# Antibody Fv design against a DUF7662 domain-containing protein

The target is a DUF7662 domain-containing protein from Hyphomicrobiales.

Target sequence: MATYEMLTHYLAGRRENELILSLDKIEEIIGSPLPVTARKRPQYWANVVKDEQRSPPNRAARKAGYQAFLIPSLQQVRFLKSQN

Starting Fv: VH: EVQLQESGPSLVKPSQTLSLTCSVTGDPVTNHEWSWIRKFPGNKLEYMGYINTSGKTDYHPSLKSRISITRDTSKNQYYLQLNSVTTEDTATYYCASILGDVWGAGTTVTVSS VL: DIVLTQSPATLSVTPGDSVSLSCRASQSVDTLLHWYQQKSHESPRLLIKYANILQSGIPSRFSGSGSGTDFTLSINSVETEDFGMYFCQQIMELPLTFGGGTKLEIK

In silico complex, binder last:
Amino acid sequence: MATYEMLTHYLAGRRENELILSLDKIEEIIGSPLPVTARKRPQYWANVVKDEQRSPPNRAARKAGYQAFLIPSLQQVRFLKSQN
Amino acid sequence: EVQLQESGPSLVKPSQTLSLTCSVTGDPVTNHEWSWIRKFPGNKLEYMGYINTSGKTDYHPSLKSRISITRDTSKNQYYLQLNSVTTEDTATYYCASILGDVWGAGTTVTVSS
Amino acid sequence: DIVLTQSPATLSVTPGDSVSLSCRASQSVDTLLHWYQQKSHESPRLLIKYANILQSGIPSRFSGSGSGTDFTLSINSVETEDFGMYFCQQIMELPLTFGGGTKLEIK
């Protein structure tokens, strides 16, 4: 089972306003493969619906104070520090 | 500071292979994703392909049968090879980071008899 | 392929004018659009990434806006060093594509 707490921990240790991680690096951080949806659907990372409906990686990033945005062409995620 | 410099021939005959080198300084070539981009006469820019940090490549579909992008970590370089060139391949060739923040100076290649 | 259409093709202005350059995508690219400047005999220079993020070293008179299919590069009070070509690029999907460019020239 993926441990998205490791993604939260990794991001919480960062001070950058913007951080770009490859999906492969994120898989290394969580110790598990990401689903196909995470590689193809931007809304999997940037879904703004209710918290109980958020994907595990979206929830993990928000816990660390980042918004996440998929770059499908490059298989990367852009993490942007929230201003709230 | 990361810097890129292209090198290679300025003139290539039709049907030959165009080979270009991008020399990377200031960071290991394995730390970034690198692309080749060309500008045709008339100012049309074309993404040709890239190589990612793990060495995986992607190529523009129109070039896929004759393009190769490789790298050499010991020389800190990455390369473009374009086979079976025609005069339509006459362009200025750039190496660049995939996100576009670092570019080489460009090298003009003419394909002519 | 995602086609980027830039307009106008040429924009003639006097230094001090404020201008807007348009880039329209054939399908949504969200905010995954970059703007470049290219002056004669130079390589492209990244001005704006992700539609609206001004790059370090780029004067604050440059700004970007838009999302989805319609994007604008704005230059407030054009200076003489701003004349040249401007290109947009999408990085939403492969192959990565550029617009045809807008030439900013002195009137």
């Amino acid at each position: 089972m993926a441990t998205y707490e490791m993604l939260t921990h990794y991001l919480a240790g960062r001070r950058e306003n913007e951080l770009i991680l490859s999906l492969d690096k994120i898989e290394e951080i969580i110790g598990s493969p990401l689903p196909v949806t995470a590689r193809k659907r931007p809304q999997y990372w940037a879904n703004v619906v209710k918290d109980e409906q958020r994907s595990p990686p979206n929830r993990a990033a928000r816990k660390a104070g980042y918004q996440a945005f998929l770059i499908p062409s490059l298989q990367q995620v852009r993490f942007l520090k929230s201003q709230n | 500071e990361v810097q890129l410099q292209e090198s290679g021939p300025s003139l290539v005959k039709p049907s030959q292979t165009l080979s270009l080198t991008c020399s990377v300084t200031g960071d290991p070539v394995t730390n970034h994703e690198w692309s080749w981009i060309r500008k045709f006469p008339g100012n049309k820019l074309e993404y040709m392909g890239y190589i990612n940090t793990s060495g995986k490549t992607d190529y523009h579909p129109s070039l896929k049968s004759r393009i190769s992008i490789t790298r050499d970590t010991s020389k800190n370089q990455y390369y473009l090879q374009l086979n079976s060139v025609t005069t339509e391949d006459t362009a200025t060739y750039y190496c660049a980071s995939i996100l576009g923040d670092v570019w080489g100076a460009g090298t003009t290649v003419t394909v002519s008899s | 392929d995602i086609v980027l259409t830039q307009s106008p093709a040429t924009l003639s202005v006097t230094p001090g004018d404020s201008v807007s350059l348009s880039c329209r995508a054939s399908q949504s690219v969200d905010t995954l659009l970059h703007w470049y400047q290219q002056k004669s005999h130079e390589s492209p220079r990244l001005l704006i990434k992700y539609a609206n993020i001004l790059q370090s070293g780029i004067p604050s008179r440059f700004s970007g806006s838009g999302s989805g299919t319609d994007f604008t590069l704005s230059i407030n009070s054009v200076e003489t060093e701003d004349f040249g070509m401007y290109f947009c690029q999408q990085i939403m999907e492969l192959p990565l594509t550029f617009g045809g460019g807008t030439k900013l020239e002195i009137k």

All structures and effects described here are computed, and none has been confirmed by experiment.

## CDR-H3 and neighbouring loops

Step 1 is H:L99->D (H: and L: mark the binder's heavy and light chains, unprefixed residues are the target's, and each chain is numbered sequentially). Its predicted affinity is improved over the starting design. The CDR-H3 leucine rests against I20, whereas the aspartate finds no lasting partner, so the contacts do not explain the gain. This variant becomes the parent, the best design so far, on which the next step is built and judged.

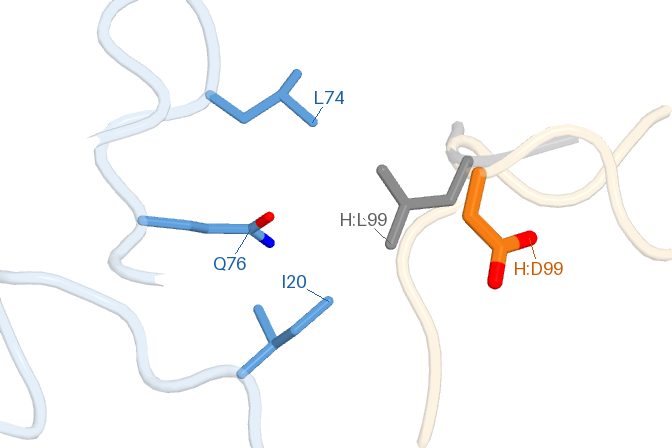
H:L99->D near target I20, L74 and Q76, with the old side chain gray, the new one orange and target residues blue. Here and below, any dashes link polar atoms that lie close in one sampled model; the discussion ignores those that don't recur across predictions.

In step 2, the H:D99->L + L:L96->F variant is predicted to engage the target more strongly than the parent. The restored leucine lies against R78, and in CDR-L3 the phenylalanine reaches L74, where L:L96 only grazed S73. The pose shifts, forming a salt bridge from H:E33 to R78 and losing the backbone hydrogen bonds of L:I91 and L:M92 to S73. This new parent differs from the start only by L:F96, whose larger nonpolar surface plausibly suits L74.

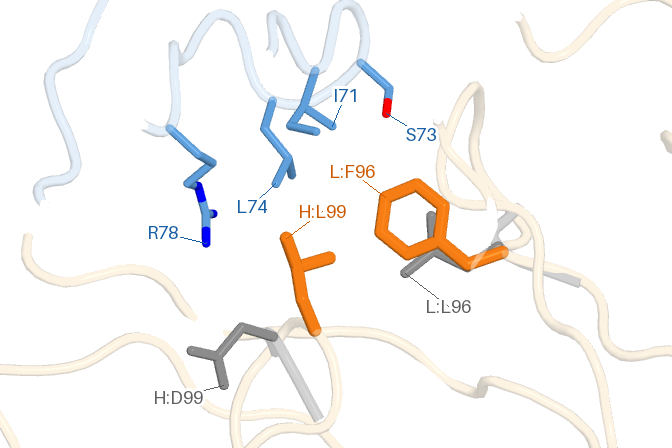
H:D99->L + L:L96->F with target I71, S73, L74 and R78, the old binder laid onto the new pose.

Step 3 makes H:L99->T + L:D30->F, and predicted affinity stays about the same. The threonine contacts E18 and I20 instead of R78, while the CDR-L1 phenylalanine adds Q43 to the aspartate's contact with P42. Elsewhere, the H:E33 salt bridge and the packing of H:I98 on L74 disappear. Gains and losses may cancel, and neither mutation is kept.

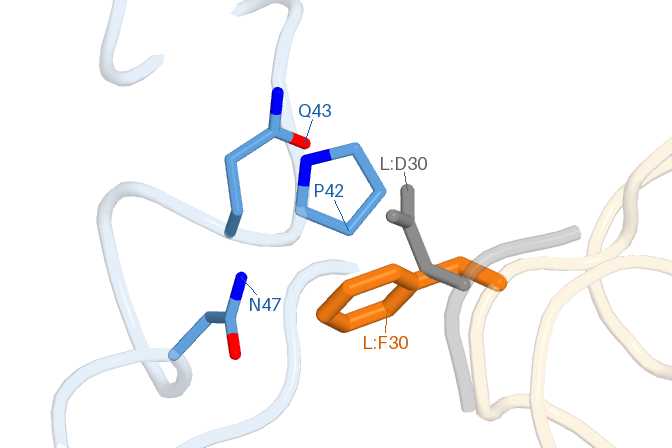
L:D30->F with target P42, Q43 and N47.

With H:Y50->Q + H:I98->S + L:D30->F in step 4, modelled affinity increases. The CDR-H2 glutamine maintains the tyrosine's contact with L74, and H:S98 gives up packing on L74 for a backbone hydrogen bond to R78. L:F30 spreads over P42, Q43 and A46, a patch that seems suited to a broad ring. H:E33 loses its salt bridge, but H:D58 joins L74 and a likely repulsion between H:D101 and E18 vanishes. No single mutation can be credited, and all three enter the parent.

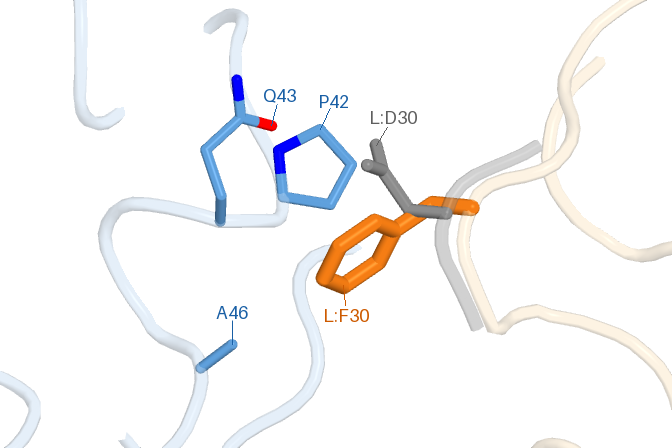
L:D30->F with target P42, Q43 and A46.

## The light-chain loops and their surroundings

Step 5 tests L:Y50->D + L:E93->D, and predicted binding goes down sharply. In CDR-L2, the tyrosine hydrogen-bonds to E18 and covers E18, F69, R78 and L80. The aspartate retains F69 and forms a salt bridge with R78, but abandons the rest. Position L:93 only brushes S73 in either form, so the lost aromatic coverage is the likelier cause. The parent is retained.

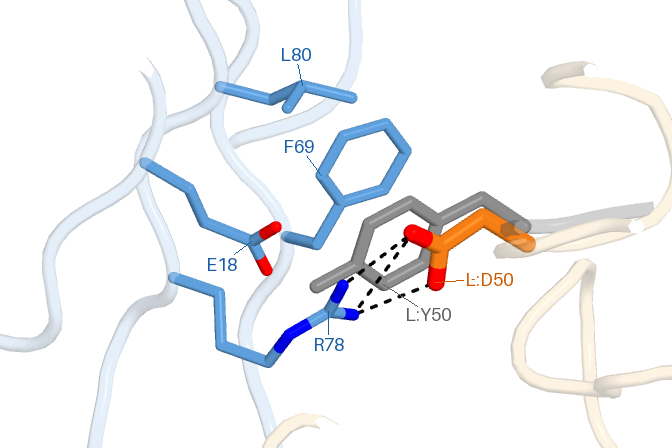
L:Y50->D with target E18, F69, R78 and L80.

Step 6 introduces L:T31->W, which is expected to bind far more weakly overall. The CDR-L1 threonine scarcely meets F69, while the tryptophan lies across P42, Q43, A46 and F69. Across the interface, however, H:E33 leaves I20, H:Q50 and H:D58 leave L74, and H:D101 again approaches the like-charged E18. The bulky ring appears to win local contacts at the heavy chain's expense, and it is discarded.

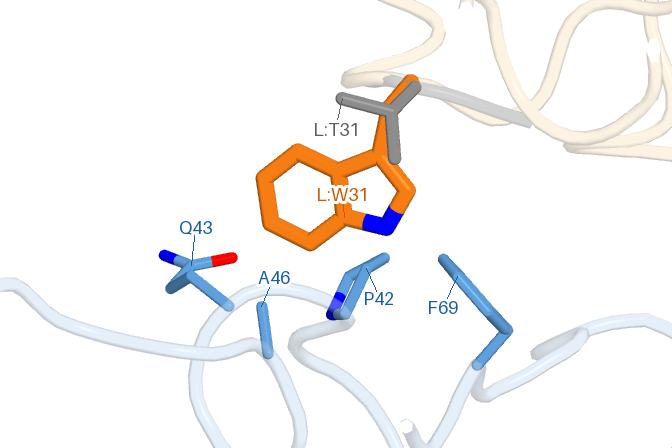
L:T31->W with target P42, Q43, A46 and F69.

For H:S98->L + L:L32->K + L:I91->L in step 7, predicted affinity is severely compromised. In the parent, L:L32 and L:I91 both press on I71, and H:S98 makes its backbone bond to R78. The variant cannot be placed reliably on the target, so its contacts are unknown. A charged lysine beside the nonpolar I71 is one plausible problem, though the mutations cannot be separated. None is kept.

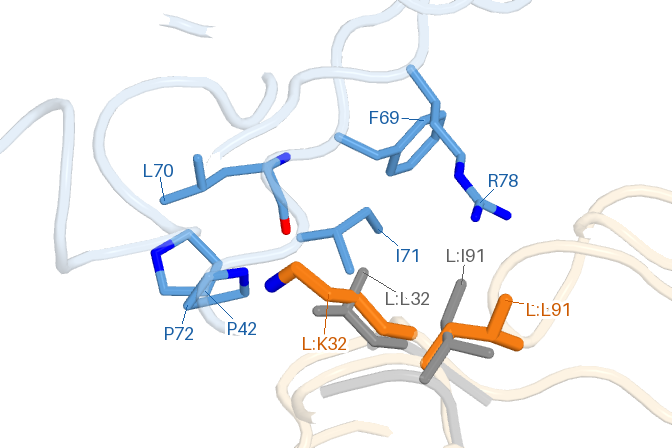
L:L32->K + L:I91->L with target P42, F69, L70, I71, P72 and R78, the variant laid onto the parent's pose.

In step 8, L:I53->G + L:L94->W + L:F96->T is modelled to engage the target much less strongly than the parent. The glycine loses the CDR-L2 isoleucine's hold on F69 and L80, and the threonine loses L74. The tryptophan only skims S73, where L:L94 packs and makes a backbone hydrogen bond. The pose moves, and a new salt bridge from H:K56 to D24 apparently cannot replace so much nonpolar packing. The parent stands.

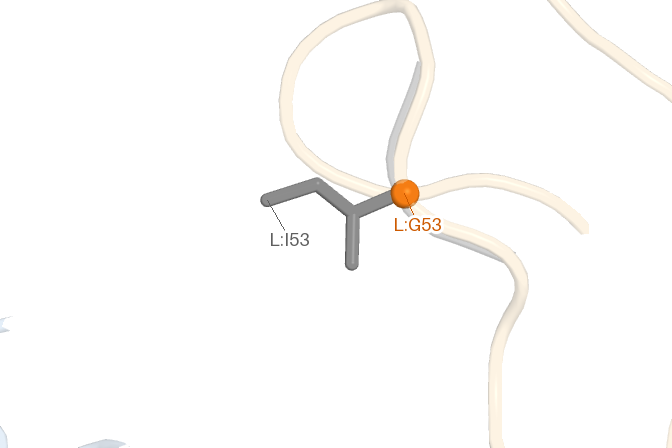
L:I53->G, with the old binder laid onto the new pose and no target residue close enough to draw.

Step 9 is L:E93->P, for which predicted affinity goes down steeply. Both residues make only marginal contact with S73, and just the packing of L:F30 on A46 is lost, which hardly explains the size of the effect. Proline may constrain the CDR-L3 backbone unfavourably next to L:L94. It is not retained.

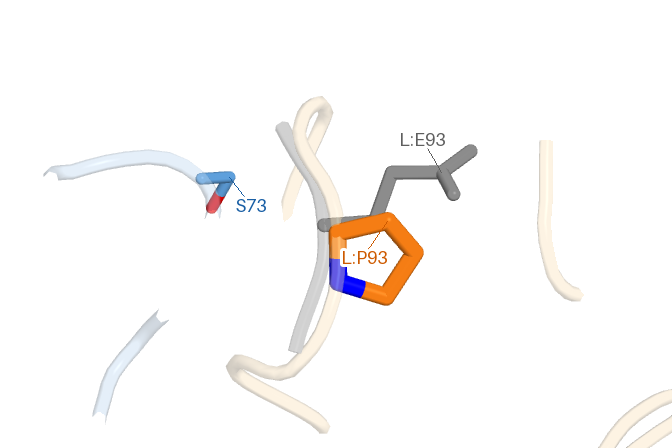
L:E93->P with target S73.

## CDR-H3 and CDR-L3

With H:S98->F + L:L94->M in step 10, computed affinity decreases greatly. The phenylalanine preserves the backbone bond to R78 and adds packing on I20, I71, L74 and R78. The methionine keeps the backbone bond to S73 but no longer packs there. L:L32 also leaves I71, and L:K49 stops packing on E18. The large ring may crowd the light chain away, although the methionine could share responsibility. Both are dropped.

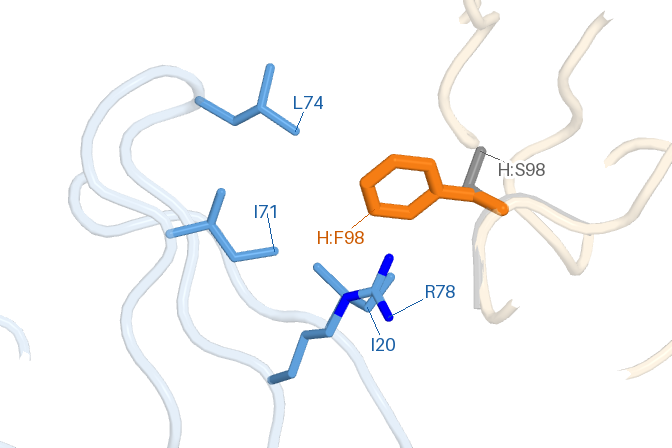
H:S98->F with target I20, I71, L74 and R78.

Step 11 tests L:F96->S, and predicted binding falls substantially. The serine makes no stable contact where the ring met L74. The pose shifts, with H:E33 and H:L99 moving onto L74 as H:Q50 and H:D58 leave it. Together with step 2, this suggests that a large nonpolar residue at L:96 helps seat the Fv. The phenylalanine stays.

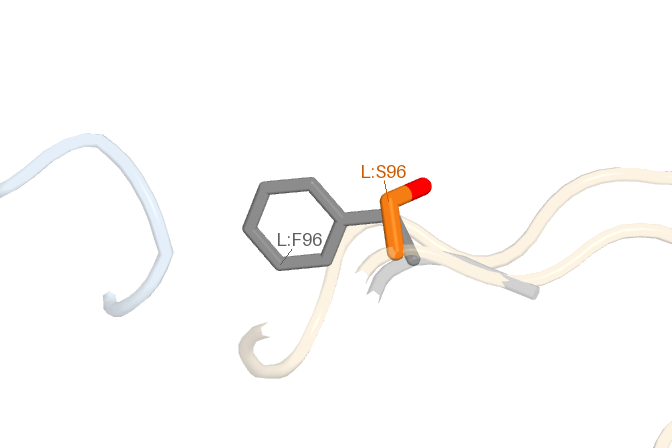
L:F96->S, with the old binder laid onto the new pose and no target residue close enough to draw.

## The CDR-L2 region and the heavy-chain loops

In step 12, the L:Y50->F + L:L54->Y variant is, all told, predicted to bind more weakly. The phenylalanine still covers F69, R78 and L80 but, lacking a hydroxyl, loses E18. L:Y54 makes a backbone hydrogen bond to Q83, which the leucine hardly reached, while H:Q50 and H:D58 lose L74. The result is consistent with a useful role for the L:Y50 hydroxyl, without isolating it. The parent is unchanged.

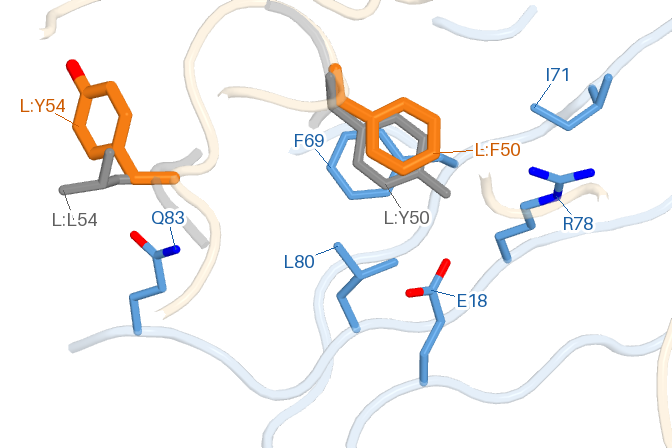
L:Y50->F + L:L54->Y with target E18, F69, I71, R78, L80 and Q83.

For H:Q50->V + L:K49->Y in step 13, expected affinity is heavily compromised. The shorter valine no longer reaches L74. At framework position L:49, the tyrosine contacts L80 but forfeits the lysine's salt bridge and packing with E18. H:L99 also loses I20 and R78. Either the lost reach or the lost charge pairing could be responsible, and neither mutation is carried forward.

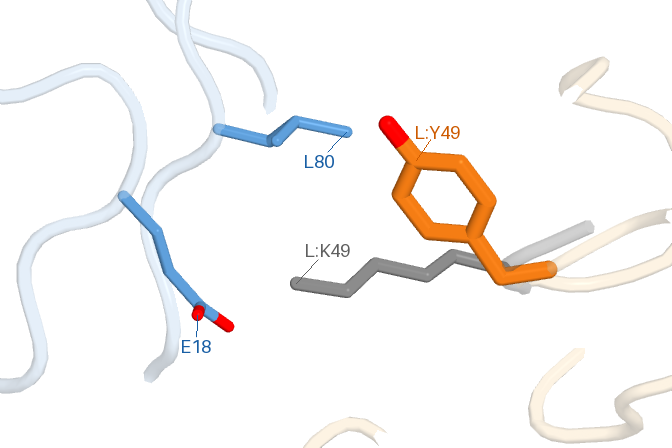
L:K49->Y with target E18 and L80.

In step 14, H:E33->D + L:E93->S is predicted to engage the target about as strongly as the parent. The shorter CDR-H1 acid still contacts I20 but loses the hydrogen bond to Q76. The serine, like the glutamate, only grazes S73, which L:F96 now also contacts. The Q76 bond and the charge at L:93 therefore seem dispensable, but the parent remains.

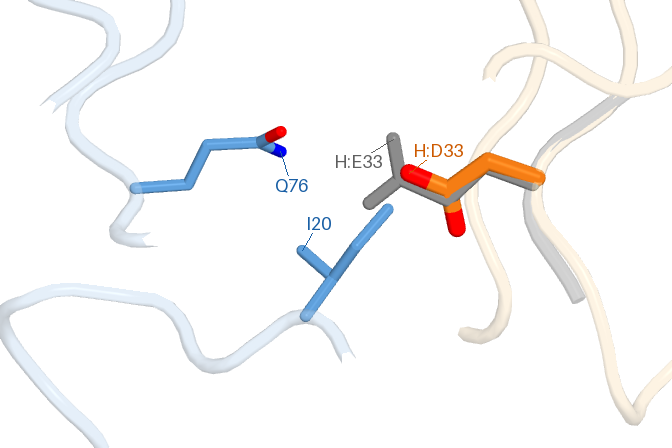
H:E33->D with target I20 and Q76.

Step 15 makes H:L99->R + L:F30->D, and predicted affinity drops markedly. The leucine spans E18, I20 and R78, whereas the arginine contacts only E18, hydrogen-bonding to its backbone. The aspartate retains P42 but gives up Q43 and A46. Packing thus shrinks at both sites, and a positive charge near R78 may add to the cost. Both mutations are rejected.

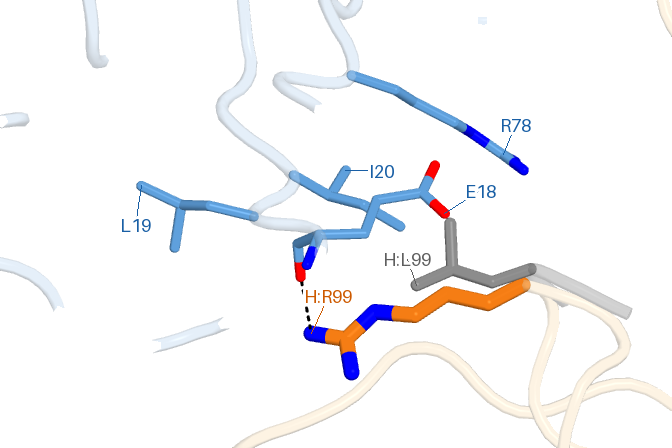
H:L99->R with target E18, L19, I20 and R78.

## What the target wants from a binder

The best design is that of step 4, carrying H:Y50->Q + H:I98->S + L:D30->F + L:L96->F. It is predicted to bind far more strongly than the start, with a confidently modelled interface.

Final Fv: VH: EVQLQESGPSLVKPSQTLSLTCSVTGDPVTNHEWSWIRKFPGNKLEYMGQINTSGKTDYHPSLKSRISITRDTSKNQYYLQLNSVTTEDTATYYCASSLGDVWGAGTTVTVSS VL: DIVLTQSPATLSVTPGDSVSLSCRASQSVFTLLHWYQQKSHESPRLLIKYANILQSGIPSRFSGSGSGTDFTLSINSVETEDFGMYFCQQIMELPFTFGGGTKLEIK

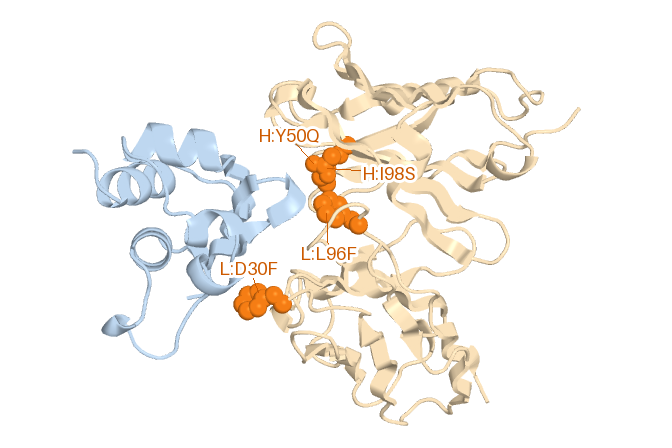
The whole final complex, with the target pale blue, the binder pale orange and side chains that differ from the start as orange spheres.

The predictions favor nonpolar coverage of the target's exposed hydrophobic residues. The clearest case is phenylalanine at L:96 against L74, which H:Q50 and H:D58 also flank. Evidence from combined mutations supports aliphatic residues at L:32 and L:91 on I71, at L:53 on F69 and L80, and at L:94 on S73, along with an aromatic ring at L:30 over P42, Q43 and A46.

Around E18 and R78, the favored arrangement mixes packing with polar bonds. L:Y50 supplies both a ring and a hydroxyl, L:K49 pairs with E18, and a small H:S98 bonds to R78 through its backbone. H:99 appears more tolerant, accommodating leucine, aspartate or threonine in different backgrounds.

The predictions argue against tryptophan at L:31, proline at L:93 and small polar residues at L:96, and less directly against bulk at H:98 or charge at L:32. Extra contacts or a new salt bridge offer no predicted benefit in the variants where they come at the cost of packing elsewhere.